Tuning a helical minibinder against the ACB domain of rat enoyl-CoA delta isomerase 2

The surface covered by this binder was a hydrophobic loop and the start of the following helix in the ACB domain of rat enoyl-CoA delta isomerase 2. A valine and two phenylalanines formed the middle of the patch, with charged side chains around its rim.

Target sequence: TQQDFENAMNQVKLLKKDPGNEVKLRLYALYKQATEGPCTMPKPGVFDFVNKAKWDAWNALGSLPKETARQNYVDLVSSLSSSSEA

Starting binder, 94 residues in three helices: SEEEEEEILKKFLKEAEKEGDKLEDEIEEEVKNFDTEEDALEYVSKKASEFIDKAIKKAKSLPKLRGYIPSLLPLFLRFKDYLLSKAKKIKRNQ

The predicted pose of the binder on its target:
Amino acid sequence: TQQDFENAMNQVKLLKKDPGNEVKLRLYALYKQATEGPCTMPKPGVFDFVNKAKWDAWNALGSLPKETARQNYVDLVSSLSSSSEA
Amino acid sequence: SEEEEEEILKKFLKEAEKEGDKLEDEIEEEVKNFDTEEDALEYVSKKASEFIDKAIKKAKSLPKLRGYIPSLLPLFLRFKDYLLSKAKKIKRNQ
């Protein structure tokens, strides 16, 4: 739900452990898809490494519906909370 | 002058990035045609190395860029790593 999504976003802000660059990119991409839909930004140049990585991750989601992106975001955050307990 | 060198460097990097953009597009299409990830990565490594060799050769031909070559090589190697990572993702999603 939208409430679950908002709760998940707050939980990410409270993470003490860095989940790593790949997970952060996936969270970013799912957030963008959930809030803005499919990527419509122009492709950044290949030497703009940070923005290129972000664009690639978001664009890879293609036409994933917003509600599915929200649920995937919630699921990913839940998996991080379970892993941080271990 | 320092301004002239920076302008030459900026133009060189812009042109190299444009060629790099074309290489990325080519790789995205061609990688799908390989039977295995290993063959796709070998292709990409060869293409990336050819790009780097050509770009460094061009930089060496411009006397005002000679001092920048140590900084250019890491940038190009990072781009090669990016292309290899992209190829791995494409094959693993097939």

All structures and binding outcomes described here came from a structure prediction model, and none was measured.

At the start, binder helix 1 lay along the target loop at Gly45, Val46 and Phe47, while helix 3 covered target Val46, Phe47 and Phe49. Each step made one or more substitutions in the baseline, meaning the best design up to that point, and was compared with it. Substituted residues always belong to the binder.

Step 1 put arginine in place of Lys89, a helix 3 residue with no lasting target contact. Computed binding went down, and the baseline stayed. The model could not place this variant with confidence, so no contacts were available to explain the loss.

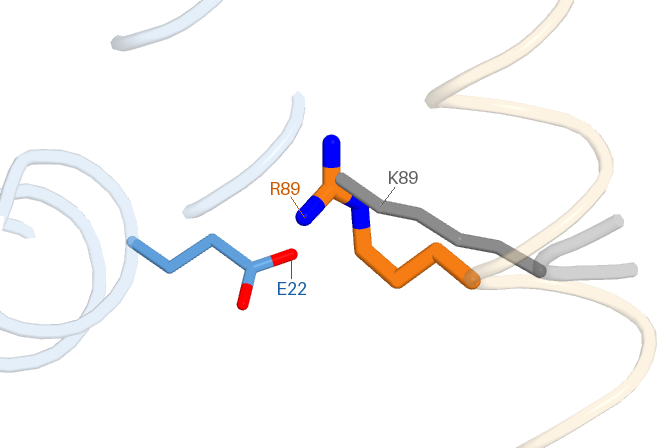
Arginine in place of Lys89 near target Glu22, with the old side chain gray, the new one orange and the target residue blue. These views use one predicted model apiece and draw its polar contacts as dashes; some don't hold up in repeat predictions, and the text doesn't count them.

Step 2 combined aspartate in place of Glu24, histidine in place of Glu28, phenylalanine in place of Tyr82 and arginine in place of Lys89. On helix 1, Glu24 had touched target Val46 and paired with Lys52, close to the like charge of Asp56, while Glu28 had paired with target Lys43. On helix 3, Tyr82 had rested against target Lys52 and Asp56, hydrogen bonding to the latter. The result was a predicted gain, and all four substitutions entered the baseline.

Asp24 kept the glutamate's contacts, and His28 gave up its salt bridge. Phe82 lay against target Phe49, Lys52 and Ala53, a setting that plausibly suited a ring with no hydroxyl. Arg89 formed a salt bridge with target Glu22 and touched Leu25. No single substitution can take the credit, and the same arginine had been unfavorable alone.

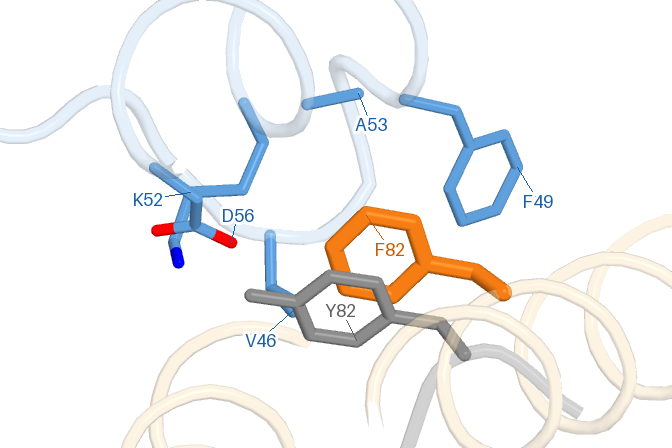
Phenylalanine in place of Tyr82, with target Phe49, Lys52, Ala53 and Asp56.

Step 3 tried serine in place of Gly67 and tyrosine in place of Phe79, both on helix 3. Gly67 had no regular partner, whereas Phe79 touched target Val46, Phe47 and Phe49. Computed binding fell, and the pair was dropped. Tyr79 reached the same three residues, but target Phe47 lost binder Leu75 and picked up binder Phe51. A hydroxyl may have been costly in such nonpolar surroundings, although the serine could also have contributed.

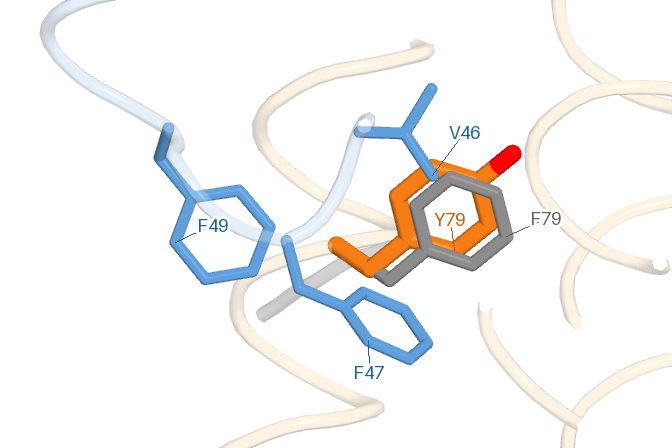
Tyrosine in place of Phe79, with target Val46, Phe47 and Phe49.

Step 4 introduced tyrosine in place of Ala16 and tryptophan in place of Glu17 on helix 1. Both old residues touched target Phe47, and Glu17 also lay against target Gly45 and hydrogen bonded to the backbone of Val46 and Phe47. A large predicted loss followed, leaving the baseline unchanged. No reliable binding mode emerged, perhaps because two adjacent bulky rings could not fit where the helix approached the loop.

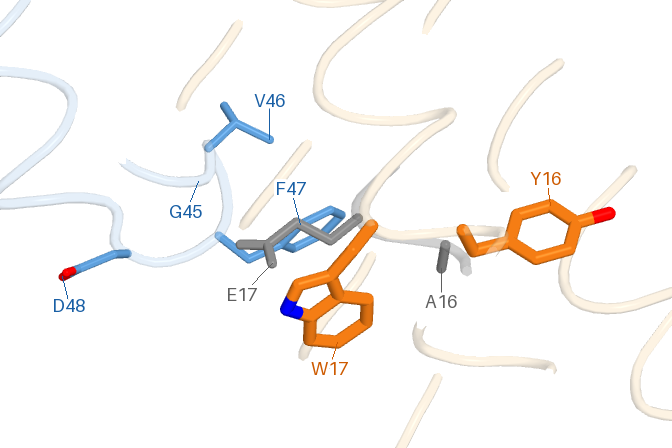
Tyrosine in place of Ala16 and tryptophan in place of Glu17, with target Gly45 through Asp48.

Step 5 placed lysine at two sites with no persistent target contact, in place of Glu7 on helix 1 and Asp53 on helix 2. Computed binding went up slightly, and both were kept. Neither lysine engaged the target, so the contacts did not explain the gain.

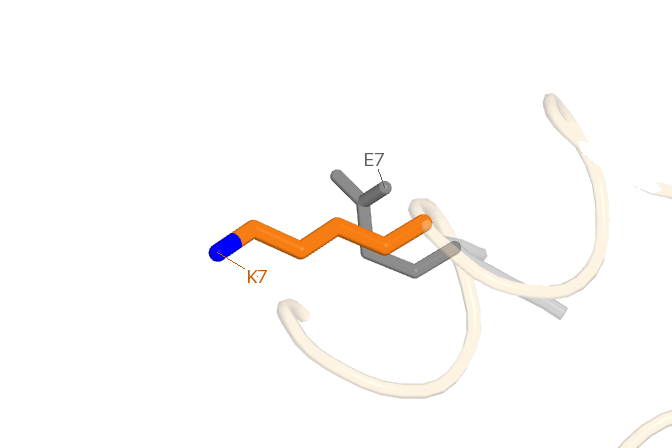
Lysine in place of Glu7, with no target residue close enough to draw.

Step 6 brought tyrosine in place of Asp24, methionine in place of Arg78, valine in place of Phe79 and tyrosine in place of Arg89. Asp24 and Arg89 had formed salt bridges with target Lys52 and Glu22 respectively. Arg78, on helix 3, had leaned on target Phe49, and Phe79 had spanned the hydrophobic center. Computed binding went down sharply, and the set was discarded.

Tyr24 touched target Val46 and Lys52 and hydrogen bonded to Asp56. Met78 and Tyr89 stayed against their predecessors' partners, but Val79 no longer reached target Val46. Removing two charge pairs and shrinking a central side chain probably all cost something, even though binder Asp21 now paired with target Lys52.

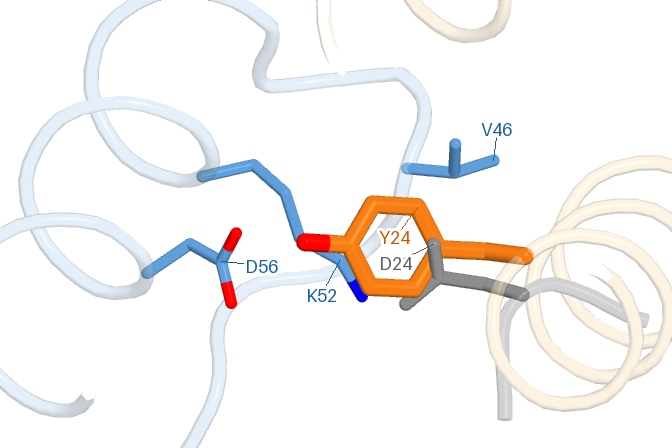
Tyrosine in place of Asp24, with target Val46, Lys52 and Asp56.

Step 7 used serine in place of Asp24 and histidine in place of Arg89, the salt bridge partners of target Lys52 and Glu22. The predicted loss was large, and neither was kept. Ser24 only grazed target Val46 and Lys52, while His89 hydrogen bonded to target Glu22 and touched Leu25. Binder Asp21 also left target Val46 for Lys43. New hydrogen bonds, including those from binder Asn93 to target Glu22 and Arg26, apparently could not make up for the lost charge pairs and loop contact.

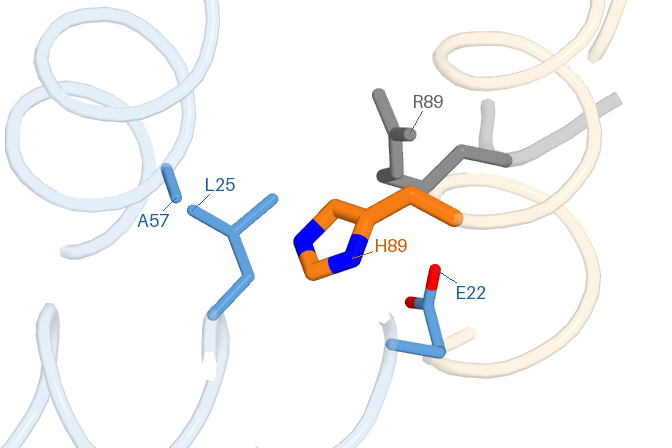
Histidine in place of Arg89, with target Glu22, Leu25 and Ala57.

Step 8 tested phenylalanine in place of Asp21, a helix 1 residue that sat against target Val46 and hydrogen bonded to its backbone. Computed binding dropped steeply, so the aspartate stayed. The variant had no trustworthy docked arrangement. A large ring with no way to make that hydrogen bond was probably a poor fit so near the loop backbone.

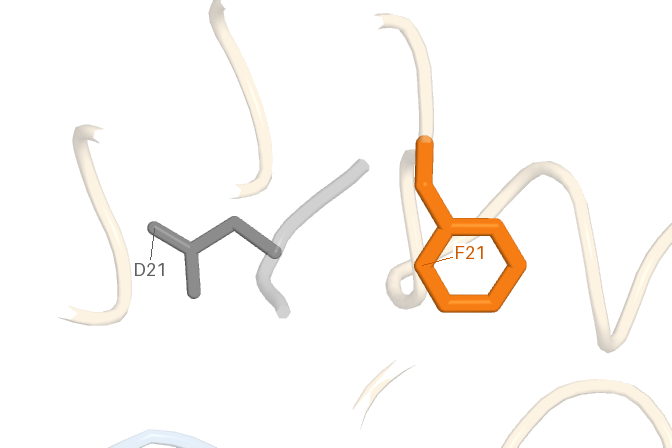
Phenylalanine in place of Asp21, with the old binder laid onto the new pose and no target residue near enough to draw.

Step 9 paired glutamate in place of Asp21 with tyrosine in place of Phe82. The aspartate had held target Val46, and the phenylalanine had covered target Phe49, Lys52 and Ala53. This gave a large predicted loss and was set aside, with the binder's placement uncertain. Tyr82 had been compatible with the starting interface, which casts some suspicion on the longer acid at position 21, but the two effects were not separated.

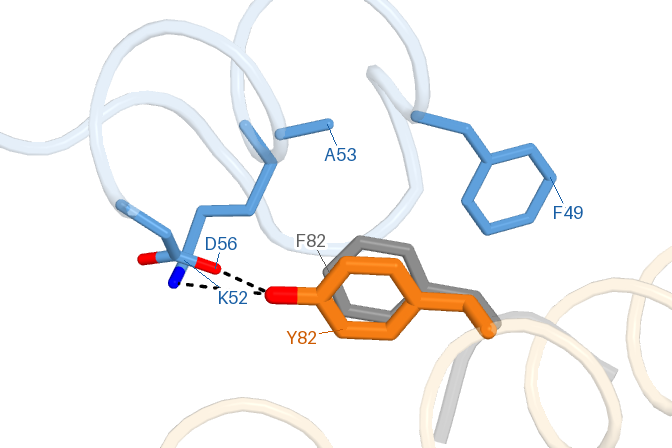
Tyrosine in place of Phe82, with target Phe49, Lys52, Ala53 and Asp56.

Step 10 put lysine in place of Arg66, on helix 3 and without a stable target contact. Computed binding probably went down, and the baseline was retained. Lys66 found no partner either. Binder Glu17 lost its hydrogen bond to target Val46, and binder Lys86 came against target Asp56, but neither shift was clearly connected to the substitution.

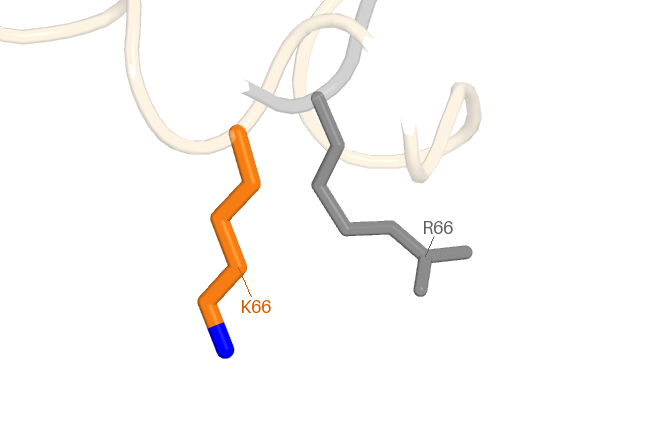
Lysine in place of Arg66, with no target residue within drawing range.

Step 11 made two substitutions on helix 1, asparagine in place of Glu2 and tyrosine in place of Phe12. Neither old residue had consistently touched the target. Computed binding rose, and this became the baseline. The new residues also stayed off the target, leaving the gain unexplained by contacts.

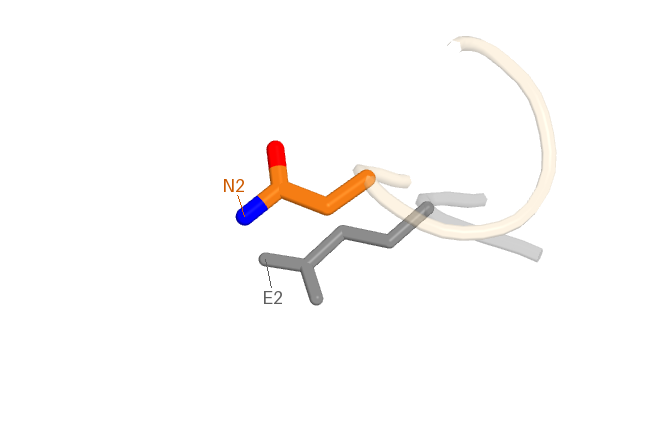
Asparagine in place of Glu2, with no target residue close enough to show.

Step 12 tried phenylalanine in place of Leu13 on helix 1 and leucine in place of Phe76 on helix 3. Leu13 had just brushed target Phe47, while Phe76 had packed against it. The outcome was a predicted loss, and the swap was dropped. Phe13 still made only marginal contact, Leu76 made none that lasted, and binder Leu75 lost target Phe49. A ring at position 13 seemingly could not stand in for the one at 76.

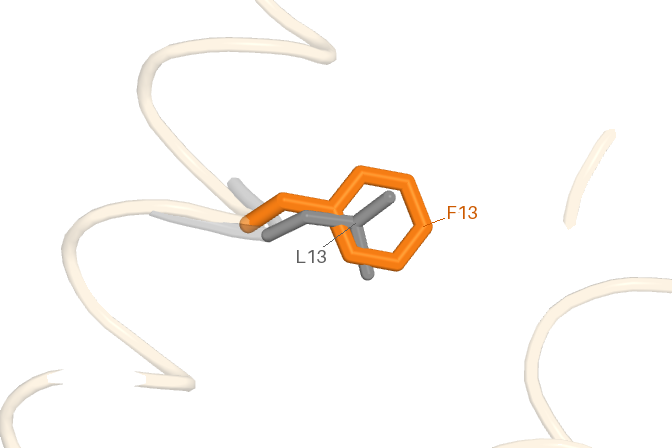
Phenylalanine in place of Leu13, with no target residue near enough to draw.

Step 13 put alanine in place of Lys86 on helix 3. The lysine had formed a salt bridge with target Asp56 while lying close to the positive charge of target Lys52. Computed binding went up, and the alanine was carried forward. Ala86 had no regular target contact, so both interactions were gone. Repulsion may have outweighed attraction here, which is why a salt bridge is best judged together with neighboring charges.

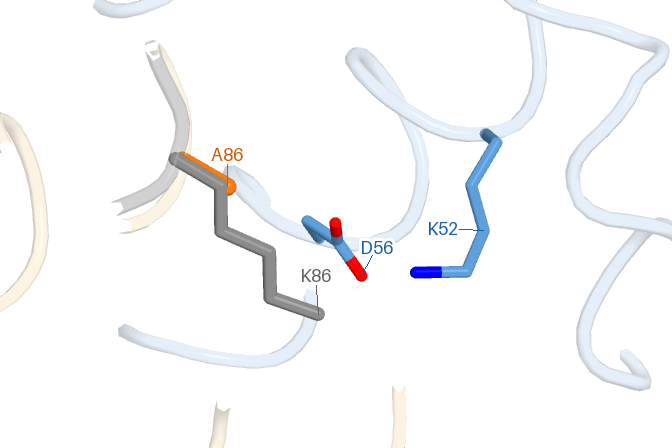
Alanine in place of Lys86, with target Lys52 and Asp56.

Step 14 combined serine in place of Asp21, which had held target Val46, with glutamine in place of Arg78, which had leaned on target Phe49. Computed binding was about the same, and the baseline stood. Ser21 only skimmed target Lys43 and Val46, while Gln78 kept the contact with target Phe49. Binder His28 gained a hydrogen bond to target Asp56 as binder Glu17 lost one to target Phe47. Beside the phenylalanine and glutamate results, this suggested that a short side chain mattered more than charge at position 21.

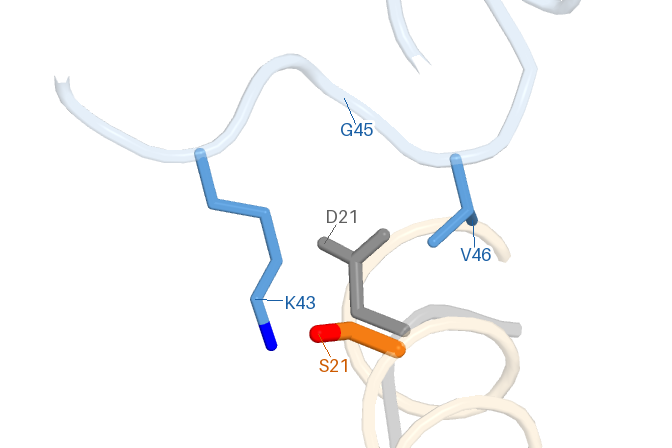
Serine in place of Asp21, with target Lys43, Gly45 and Val46.

Step 15 tested isoleucine in place of Asp24, which had touched target Val46 and paired with Lys52, near Asp56. There was a large predicted loss, and the aspartate remained. Ile24 still touched target Val46 but could not form the salt bridge, and binder Glu17 lost both hydrogen bonds to the loop backbone. New salt bridges elsewhere did not compensate. This single substitution suggested that the acid helped hold helix 1 in register with the loop.

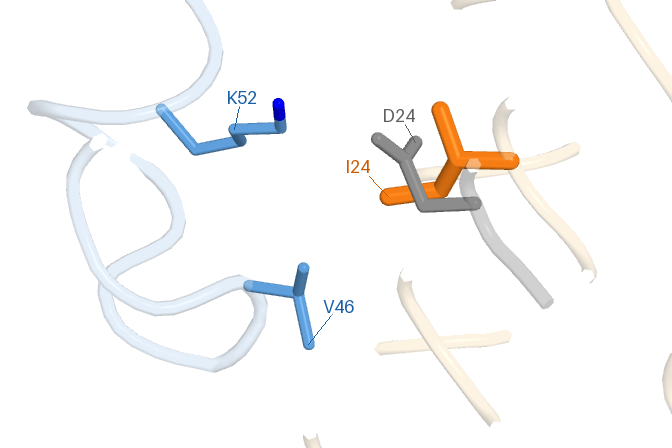
Isoleucine in place of Asp24, with target Val46 and Lys52.

Step 16 introduced phenylalanine in place of Gly20, a helix 1 residue in faint contact with target Val46, and valine in place of Phe76, which had rested on target Phe47. Computed binding fell a long way, and both were rejected. The model settled on no dependable pose. A ring at position 20 may have crowded the loop while the valine withdrew support from target Phe47.

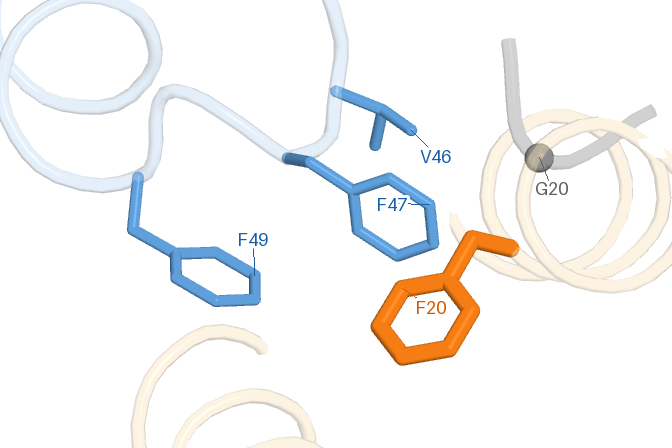
Phenylalanine in place of Gly20, with target Val46, Phe47 and Phe49.

Step 17 used phenylalanine in place of Glu17 and valine in place of Arg78. The glutamate had hydrogen bonded to the target loop backbone, and the arginine had touched target Phe49. Computed binding hardly moved, and the pair was not adopted. Phe17 lay against target Phe47, and Val78 against target Phe49. Added contacts, such as binder Phe51 with target Phe47 and binder Phe82 with target Val46, may have offset the missing hydrogen bonds.

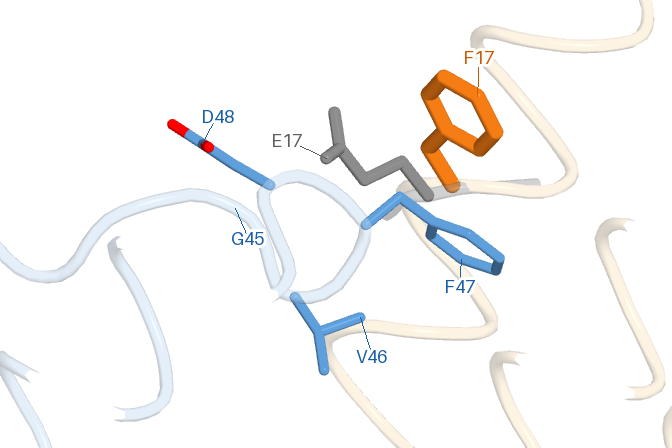
Phenylalanine in place of Glu17, with target Gly45 through Asp48.

Step 18 brought tryptophan in place of Glu17, tyrosine in place of Phe79, and aspartate in place of both Leu75 and Phe82. Glu17 had gripped the loop backbone, while the other three, all on helix 3, had together covered target Val46, Phe47, Phe49, Lys52 and Ala53. The predicted loss was large, and the baseline held. No credible pose resulted. Burying two carboxylates against hydrophobic side chains would be expensive, though the tryptophan and tyrosine had each appeared in an earlier unfavorable combination.

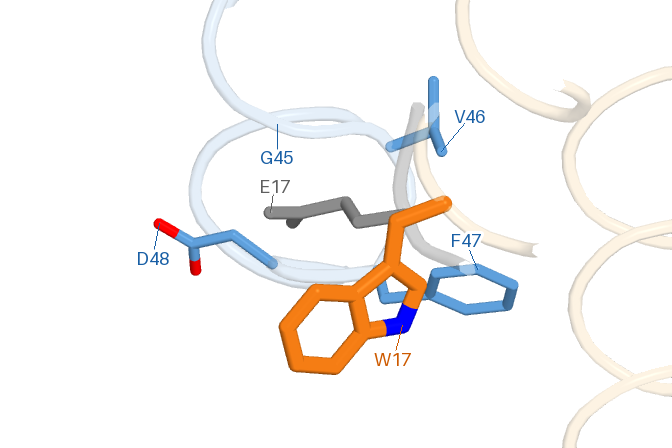
Tryptophan in place of Glu17, with target Gly45 through Asp48.

Step 19 put glutamate in place of Asp25, the helix 1 salt bridge partner of target Lys43. Computed binding was essentially unchanged, and the aspartate stayed. Glu25 made the same bridge, presumably because the flexible lysine accommodated either length, although binder Glu17 lost its hydrogen bond to target Val46.

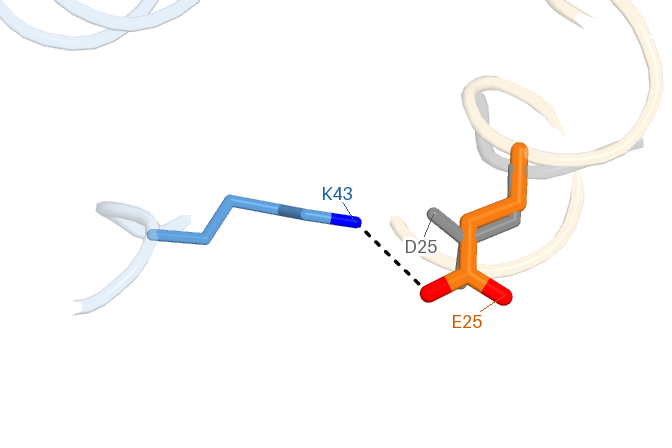
Glutamate in place of Asp25, with target Lys43.

The best design overall was the baseline set at step 13, which showed a large predicted gain over the start and a confidently modelled interface. Its new residues were Asn2, Lys7, Tyr12, Asp24, His28, Lys53, Phe82, Ala86 and Arg89.

Final sequence: SNEEEEKILKKYLKEAEKEGDKLDDEIHEEVKNFDTEEDALEYVSKKASEFIKKAIKKAKSLPKLRGYIPSLLPLFLRFKDFLLSAAKRIKRNQ

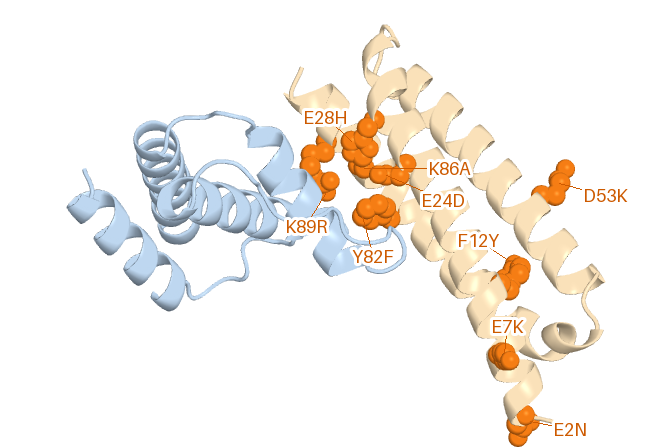
The whole final complex, with the target pale blue, the binder pale orange and side chains that differ from the start as orange spheres.

The predictions favored a hydrophobic face over target Val46, Phe47 and Phe49, supplied by binder Leu75 and phenylalanines at 76, 79 and 82. Along the loop they favored small binder residues at 16, 20 and 21. Glu17 provided backbone hydrogen bonds, though phenylalanine was tolerated there in one combination, and position 78 kept its contact with several kinds of side chain. At the rim, the preferred pattern was complementary charge: aspartate at 24 for target Lys52, either acid at 25 for target Lys43 and, with less direct support, arginine at 89 for target Glu22.

The clearest things to avoid, judging from single substitutions in the model, were a bulky ring at 21, a hydrophobic replacement for the acid at 24, and a lysine at 86 beside target Lys52. Predictions for combined substitutions also argued against crowding the loop with large side chains, shrinking the rings at 76 and 79, and putting hydroxyls or charges into the hydrophobic face.